Engineer: The target is a DUF2726 domain-containing protein from Enterobacterales.

Target sequence: MDYQQRNPLTTSEKEFYANLVQLCPPGVVVLSKVKLAELVKPTAESGSDIFYEHIKKILSFTLDFVAYDLNNNYTVAVFDYQEDGVFKEERKSFLTKVFNQSSIRYFCISRVAELYLIDCFKE

Starting antibody Fv: VH: QVQLVQSGAEVKKPGSSVKVSCKASGGTFNDLIMHWVRQAPGQGLEWIGRIVPINGYTNYNQKFKGRATITADKSTSTAYMELSSLRSEDTAVYYCARMDLSGYVLLDYWGQGTLVTVSS VL: QIQLTQSPSSLSASVGDRVTITCSASSSILFIYWYQQKPGKAPKAWIYYTNKLQSGVPSRFSGSGSGTDYTLTISSLQPEDFATYYCQQFYGLRATFGGGTKVEIK

Predicted starting complex, target first:
């Protein structure tokens, strides 16, 4: 047997997911383990060297959670969750830059209760 | 040790205002969200609103919108709830209760309560 | 808006009885909270995330449920368990409480 099932979410990530779902208004869903390339694309000319460098970079990142508005078809916010509170600086810096450029809200959360500080659904 | 200590009981006339204080100690005031809940005699718990002390952001029960004002003073680690245009049905015990951002999502500590009596 | 309806509003029971309290939500939710309150005292956090006991809560207490229907159960009622129990839910950033269930000595 070459493959077996694995759990995609840890116990603490399940807790985070449940609270995030409960905070979402109707029409907003939570997507887990989304590739960055699903949410943004390079602005460089398709087929250029710069385009390939950018596409390779965004293919290498998986986002923990994404709140997505099904009715209005846009990404409300991206959440990186790390229970120990230690975020990789290169990842955080890069994602902050990317999401600022694409006008997507990005939050780094270390404790589930921190979700209750965020009023990202009431703009 | 976490403690929430509230101001003492008050007797008020209809039409006046009351301001109840809740001083937090034994933790970091900027790491909590403070909720206010009241309980009329022999009745259940009724949520009034909440404040995030670090940024002053508030949310209110629509029933109290326009009459309730929740504030926080970070320098004294104290939250306040003011209720204006008091009526006899506002007679209740008023509680502060916290959600600690480093803990679980629940109201884990409650103040001792402040009795507010509104009578003519 | 979410309404939480507790039943019964009160009950009388004897020491050693199995007691079940229900909380029904007006629409589907993922989890519920429970608080215990004794006369003249502030409420105490009792059960969180439907079935997790707060520190110091005896193992005779349990919580269960999903969707719209949630329960708190005391497997063998003790004298210190006579109190009022409230369910609670966070709807968005707002807290909503049930009407309470008073557990009295028979």
């Amino acid at each position: 047997m070459d493959y077996q099932q694995r759990n995609p979410l840890t116990t603490s990530e399940k807790e985070f997911y449940a609270n995030l779902v409960q905070l979402c208004p109707p029409g907003v869903v939570v997507l887990s383990k989304v590739k960055l390339a699903e949410l943004v694309k390079p602005t460089a000319e398709s087929g250029s060297d710069i385009f390939y460098e950018h596409i390779k970079k965004i293919l290498s990142f998986t986002l923990d959670f994404v709140a997505y508005d099904l009715n209005n078809n846009y990404t409300v916010a991206v959440f990186d969750y790390q229970e120990d509170g230690v975020f990789k600086e290169e990842r955080k810096s890069f994602l902050t830059k990317v999401f600022n450029q694409s006008s997507i809200r990005y939050f780094c959360i270390s404790r589930v209760a921190e979700l209750y500080l965020i009023d990202c659904f009431k703009e | 040790q976490v403690q929430l200590v509230q101001s003492g009981a008050e007797v008020k006339k209809p039409g006046s205002s009351v301001k109840v204080s809740c001083k937090a100690s034994g933790g970091t005031f900027n790491d909590l969200i403070m909720h206010w809940v009241r309980q009329a005699p022999g009745q259940g718990l009724e949520w009034i609103g909440r404040i995030v002390p670090i940024n002053g952001y508030t949310n209110y029960n629509q029933k109290f919108k326009g009459r309730a004002t929740i504030t926080a003073d970070k320098s004294t680690s104290t939250a306040y709830m003011e209720l204006s245009s008091l009526r006899s049905e506002d007679t209740a015990v008023y509680y502060c209760a916290r959600m600690d951002l480093s803990g679980y999502v629940l109201l884990d500590y409650w103040g001792q309560g402040t009795l507010v009596t509104v009578s003519s | 808006q979410i309404q939480l309806t507790q039943s019964p509003s009160s009950l009388s029971a004897s020491v050693g009885d199995r007691v079940t309290i229900t909380c029904s939500a007006s629409s589907s939710i993922l989890f519920i909270y429970w608080y215990q309150q004794k006369p003249g005292k502030a409420p105490k956090a009792w059960i969180y995330y439907t079935n997790k006991l707060q520190s110091g809560v005896p193992s005779r207490f349990s919580g269960s449920g999903s969707g719209t229907d949630y329960t708190l159960t005391i497997s063998s009622l003790q004298p210190e368990d006579f109190a009022t129990y409230y369910c609670q839910q966070f709807y968005g950033l707002r807290a909503t409480f049930g009407g309470g269930t008073k557990v009295e000595i028979k």

All structures and outcomes here are computed predictions, with no binding measurements behind them.

Numbering each chain sequentially, what does light F31W in CDR-L1 do?

Analyst: It is predicted to destabilize the complex severely. Light Phe31 rests against Ala18, Asn19 and Gln22 on a target helix, and with tryptophan there the antibody cannot be placed reliably. The larger ring may not fit against the helix, though that is only an inference. The starting design remains the baseline.

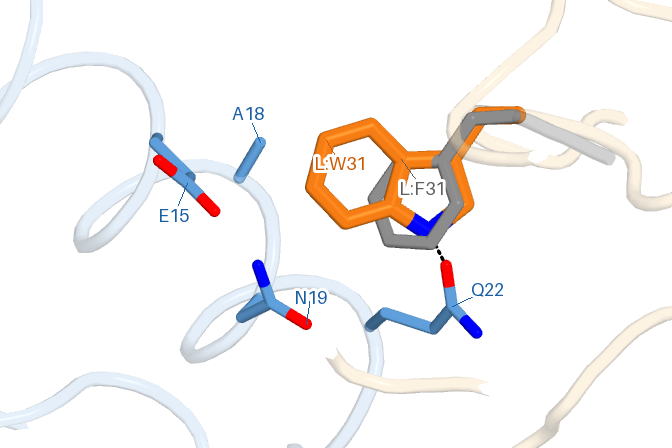
Light F31W, with the old side chain in gray, the new one in orange, and target Glu15, Ala18, Asn19 and Gln22 in blue. In every panel, a dashed line is a polar contact in that particular model; the discussion ignores those that don't recur across predictions.

Engineer: What about heavy S102R, in CDR-H3?

Analyst: This substitution is predicted to stabilize the complex, and the mutant becomes the baseline. Serine and arginine both hydrogen-bond through their backbone to Arg111 in a target loop. The longer side chain adds no contact, so the contacts do not explain the gain.

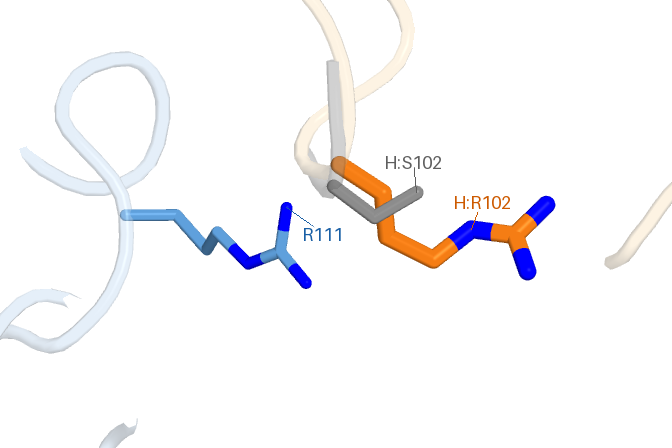
Heavy S102R beside target Arg111.

Engineer: How does light L30I in CDR-L1 fare?

Analyst: The prediction is a more stable complex, so it joins heavy S102R in the baseline. Leucine lies against target Ala18 and Val21, and isoleucine keeps both while also reaching Gln22. Branching closer to the backbone may suit this small hydrophobic patch.

Other contacts move too. Heavy Val105 meets target Asn19 and light Arg94 forms a salt bridge with target Glu123, while light Phe31 loses target Asn19 and Gln22, and light Phe90 loses target Tyr116. The benefit may therefore not be purely local.

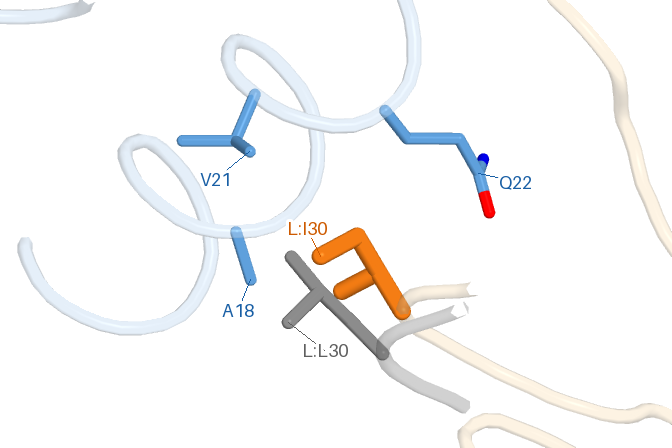
Light L30I with target Ala18, Val21 and Gln22.

Engineer: And light I30W, at the same position?

Analyst: Tryptophan is predicted to destabilize the complex, so isoleucine stays. The ring still covers target Ala18 and Val21, but trades Gln22 for Tyr17. Farther away, heavy Tyr57 loses its hydrogen bond and packing with target Asp119, and heavy Val105 parts from target Asn19. Making room for a bulky ring here plausibly disturbs the fit of the heavy chain.

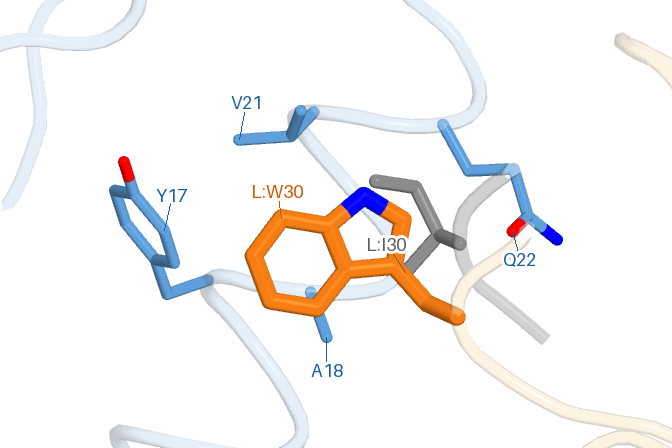
Light I30W with target Tyr17, Ala18, Val21 and Gln22.

Engineer: What happens with light F31I?

Analyst: Predicted stability is essentially unchanged, and the baseline keeps phenylalanine. In this baseline, light Phe31 touches only target Ala18. Isoleucine contacts Ala18 and Asn19 and makes a backbone hydrogen bond to Gln22. The light Ile30 backbone also bonds to target Gln22, and light Phe90 regains target Tyr116.

Against that, heavy Val105 loses target Asn19, and light Tyr49 loses its hydrogen bond to target Glu15. The changes appear to cancel, which suggests that light position 31 can do without an aromatic ring.

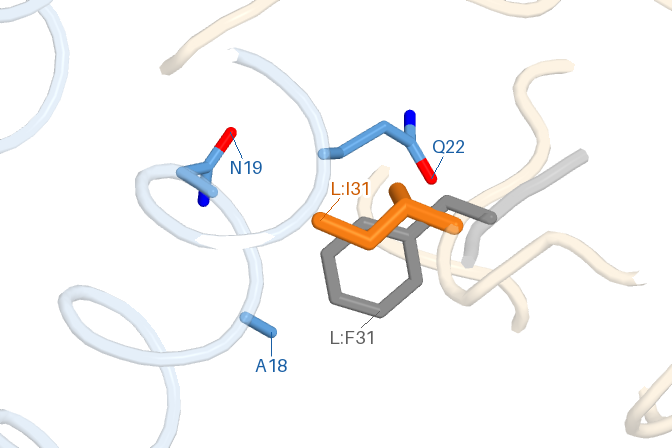
Light F31I with target Ala18, Asn19 and Gln22.

Engineer: Moving to CDR-L3, what is the effect of light L93D?

Analyst: A large destabilization of the complex is predicted, and the baseline stands. Light Leu93 nestles against target Leu23, Tyr116 and Asp119, whereas the aspartate mutant has no dependable binding arrangement. The likely cost is exchanging a hydrophobic contact for a charge that prefers water, perhaps with added repulsion from target Asp119.

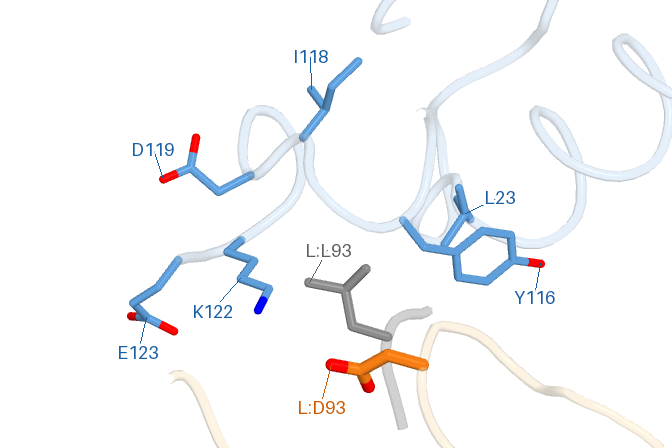
Light L93D among target Leu23, Tyr116, Ile118, Asp119, Lys122 and Glu123.

Engineer: How about light Y49D, in CDR-L2?

Analyst: That is predicted to destabilize the complex strongly, so it is not kept. Light Tyr49 lies against target Glu15 and hydrogen-bonds to it. Aspartate gives up both interactions and puts a negative charge near the glutamate, which probably repels it. Heavy Tyr57 also loses its hydrogen bond to target Asp119, and heavy Val105 its contact with target Asn19, although light Phe90 picks up target Tyr116.

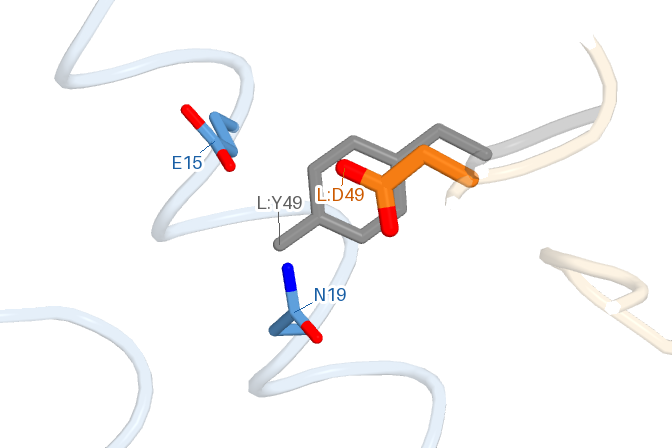
Light Y49D with target Glu15 and Asn19.

Engineer: What does light L93R give?

Analyst: The complex is predicted to be far less stable, and leucine is retained. Arginine hydrogen-bonds to the backbone of target Ile118 and forms a salt bridge with target Glu123, which also gains a hydrogen bond from heavy Asn59. But the leucine's packing against target Leu23, Tyr116 and Asp119 is gone, and heavy Ile33 comes away from target Leu117.

Since either charge does badly here, hydrophobic packing seems to be what this position supplies. The new polar bonds apparently cannot replace it.

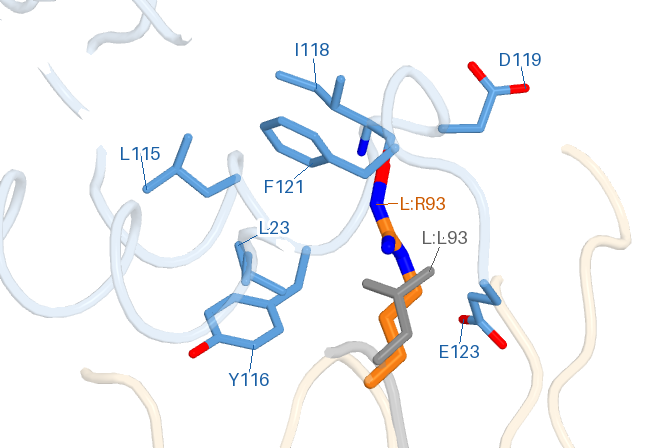
Light L93R with target residues including Leu23, Tyr116, Ile118, Asp119 and Glu123.

Engineer: And heavy V105P, in CDR-H3?

Analyst: Proline is predicted to stabilize the complex, and it enters the baseline alongside heavy S102R and light L30I. Valine contacts target Asn19, Val112, Ala113 and Tyr116, while proline keeps only Ala113 and Tyr116.

The gains lie elsewhere. Heavy Asn59 hydrogen-bonds to target Asp119, the light Ile30 backbone bonds to target Gln22, and light Phe31 meets target Asn19. Proline restricts the backbone, so it may hold the loop in a shape that seats both chains better.

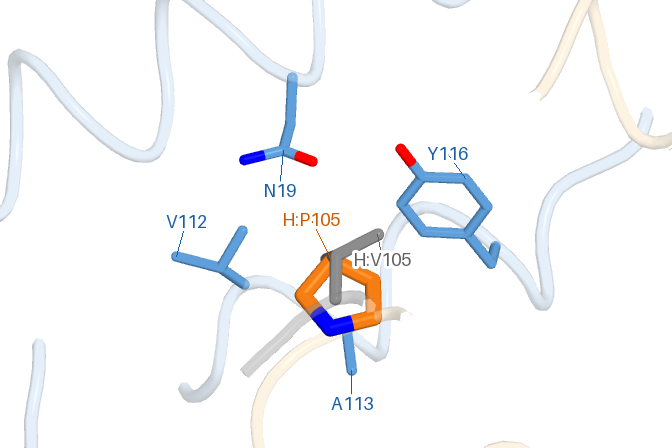
Heavy V105P with target Asn19, Val112, Ala113 and Tyr116.

Engineer: Heavy R102D reverses a charge in that loop. How does it compare?

Analyst: It leaves the predicted stability about where it is, so arginine stays. Heavy Arg102 only grazes target Arg111. Aspartate packs against that residue and forms a salt bridge with it, and heavy Asp31 gains a bridge to it as well.

The pairing looks attractive but brings no clear benefit, possibly because separating the charges from water offsets their attraction. With opposite charges doing equally well, the earlier gain over serine is hard to attribute to positive charge.

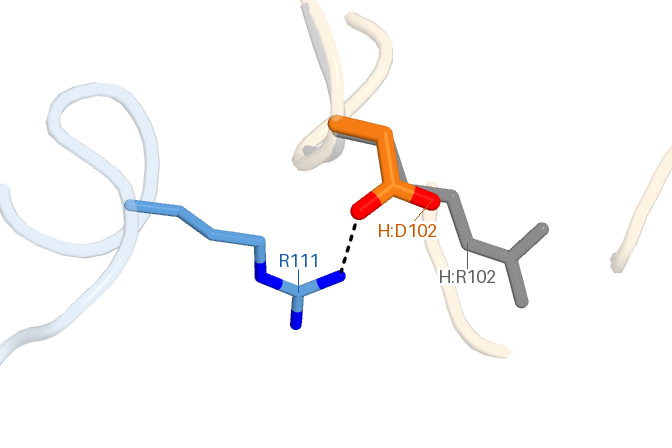
Heavy R102D beside target Arg111.

Engineer: What about its neighbour, with heavy L101W?

Analyst: This mutant is predicted to destabilize the complex and is set aside. Heavy Leu101 sits on target Ala113 and Leu117. Tryptophan keeps both and adds Glu114, so lost contacts do not account for the result. Perhaps the large ring fits this helix awkwardly or shields the glutamate from water, where leucine covers just the hydrophobic part.

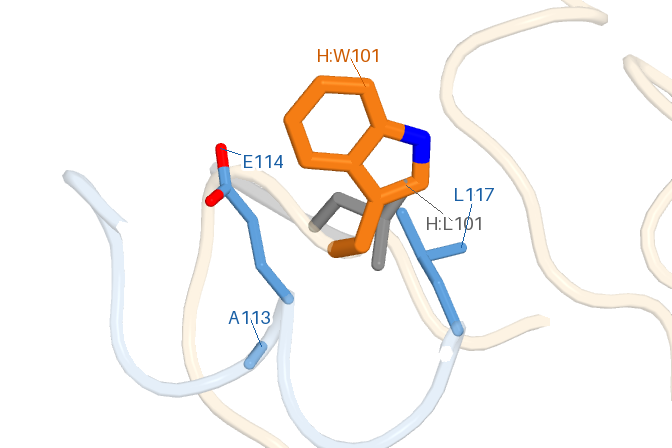
Heavy L101W with target Ala113, Glu114 and Leu117.

Engineer: Back in CDR-L1, how does light F31T do?

Analyst: It is predicted to destabilize the complex greatly, leaving the baseline as it is. Phenylalanine now contacts target Ala18, Asn19 and Gln22, and with threonine no trustworthy placement emerges. Threonine branches like the tolerated isoleucine but is smaller and polar. Together with the tryptophan result, that suggests a need for a hydrophobic side chain of intermediate size, though these mutants come from different baselines.

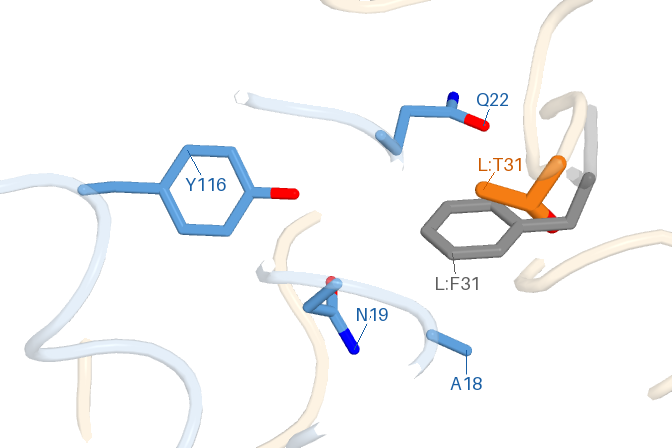
Light F31T laid onto the baseline's pose, with target Ala18, Asn19, Gln22 and Tyr116.

Engineer: What is the result for light Y91L, in CDR-L3?

Analyst: The substitution is predicted to be roughly neutral, and the baseline keeps tyrosine. Light Tyr91 only brushes Pro26 in a target loop, and leucine makes no persistent contact with the target. This side chain seems peripheral, with little interaction to lose.

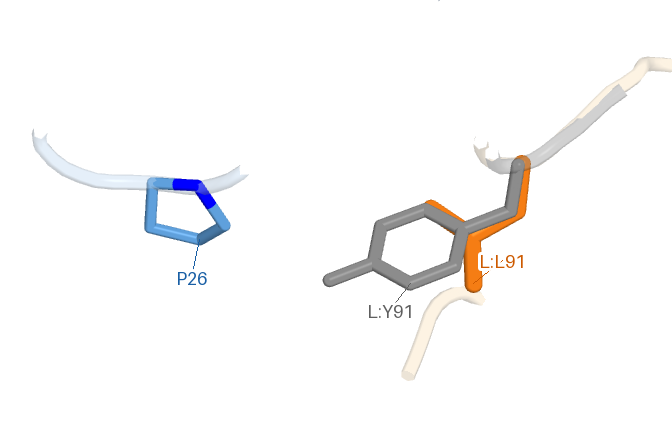
Light Y91L with target Pro26.

Engineer: And light I30K?

Analyst: Destabilization of the complex is predicted, so isoleucine remains. Lysine preserves the packing against target Ala18 and Val21 and the backbone hydrogen bond to Gln22, and it adds packing against Gln22. Those contacts alone do not explain the decline. Its hydrocarbon stem can imitate a hydrophobic residue, but confining a flexible, charged side chain on this patch may carry a cost.

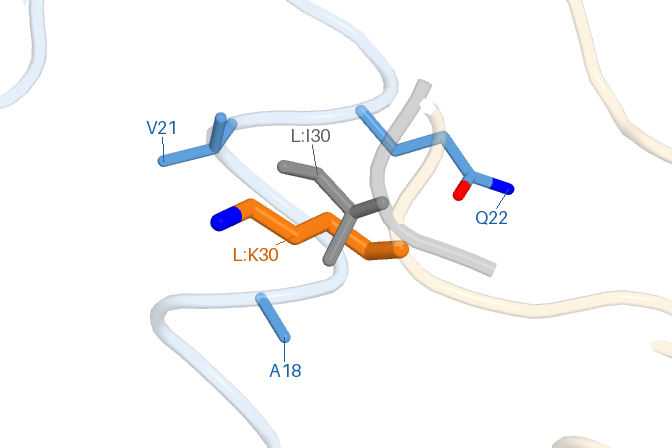
Light I30K with target Ala18, Val21 and Gln22.

Engineer: What does light Y49L do?

Analyst: It is predicted to destabilize the complex sharply and is not carried forward. In this baseline, light Tyr49 hydrogen-bonds to target Glu15 and Asn19 and lies against Glu15. The leucine side chain cannot make those bonds and scarcely reaches target Ala18.

The antibody also shifts on the target. Heavy Asp31, Leu101 and Tyr104 gain contacts with target Arg111, Tyr116 and Lys14, respectively. Meanwhile heavy Ile33 loses target Leu117, heavy Tyr57 loses target Asp119, and heavy Arg50 no longer bonds to the target Tyr116 backbone. Because an uncharged replacement also fares badly, repulsion is probably only part of the aspartate result, and the tyrosine's reach and hydroxyl appear to matter.

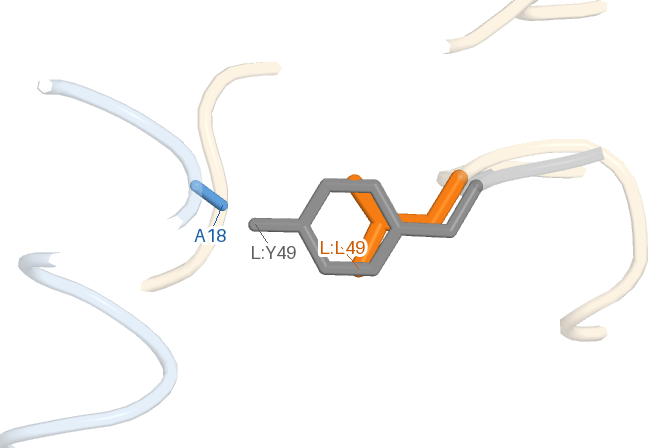
Light Y49L with target Ala18, showing the baseline antibody laid onto the mutant's pose.

Engineer: Which design is best overall?

Analyst: The one combining heavy S102R, heavy V105P and light L30I. It is predicted to form a much more stable complex than the starting design, with moderate confidence in the modelled interface.

Final sequences: VH: QVQLVQSGAEVKKPGSSVKVSCKASGGTFNDLIMHWVRQAPGQGLEWIGRIVPINGYTNYNQKFKGRATITADKSTSTAYMELSSLRSEDTAVYYCARMDLRGYPLLDYWGQGTLVTVSS VL: QIQLTQSPSSLSASVGDRVTITCSASSSIIFIYWYQQKPGKAPKAWIYYTNKLQSGVPSRFSGSGSGTDYTLTISSLQPEDFATYYCQQFYGLRATFGGGTKVEIK

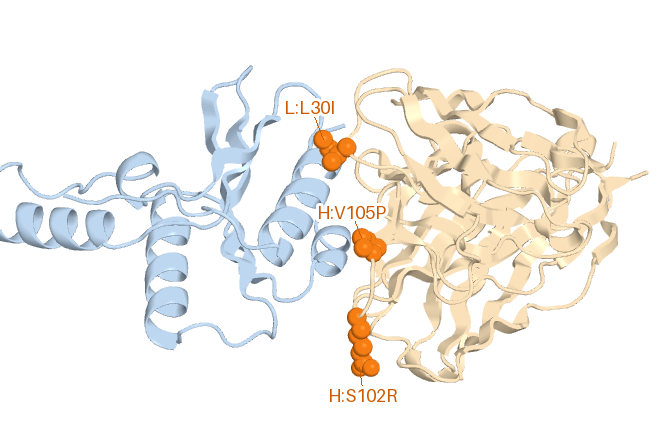
The whole final complex, with the target in pale blue, the antibody in pale orange, and the side chains from heavy S102R, heavy V105P and light L30I as orange spheres.

Engineer: So what does this target want from a binder?

Analyst: Along the target helix from Glu15 to Leu23, the predictions favor tyrosine at light 49 for hydrogen bonding, isoleucine at light 30, and a hydrophobic residue such as phenylalanine or isoleucine at light 31.

Around target Ala113, Tyr116 and Leu117, they favor hydrophobic packing from leucine at heavy 101 and light 93, and proline at heavy 105. Heavy Ile33, Val52 and Met99 and light Phe90 complete that surface, while heavy Arg50 bonds to the target Tyr116 backbone and heavy Tyr57 and Asn59 engage target Asp119, though no mutant tests these supporting residues. Heavy 102 accepts arginine or aspartate, and light 91 tyrosine or leucine.

The predictions disfavor tryptophan at light 30, light 31 and heavy 101, lysine at light 30, threonine at light 31, either charge at light 93, and aspartate or leucine at light 49. Overall, they reward well-sized hydrophobic side chains and the preserved tyrosine more than extra bulk or added salt bridges.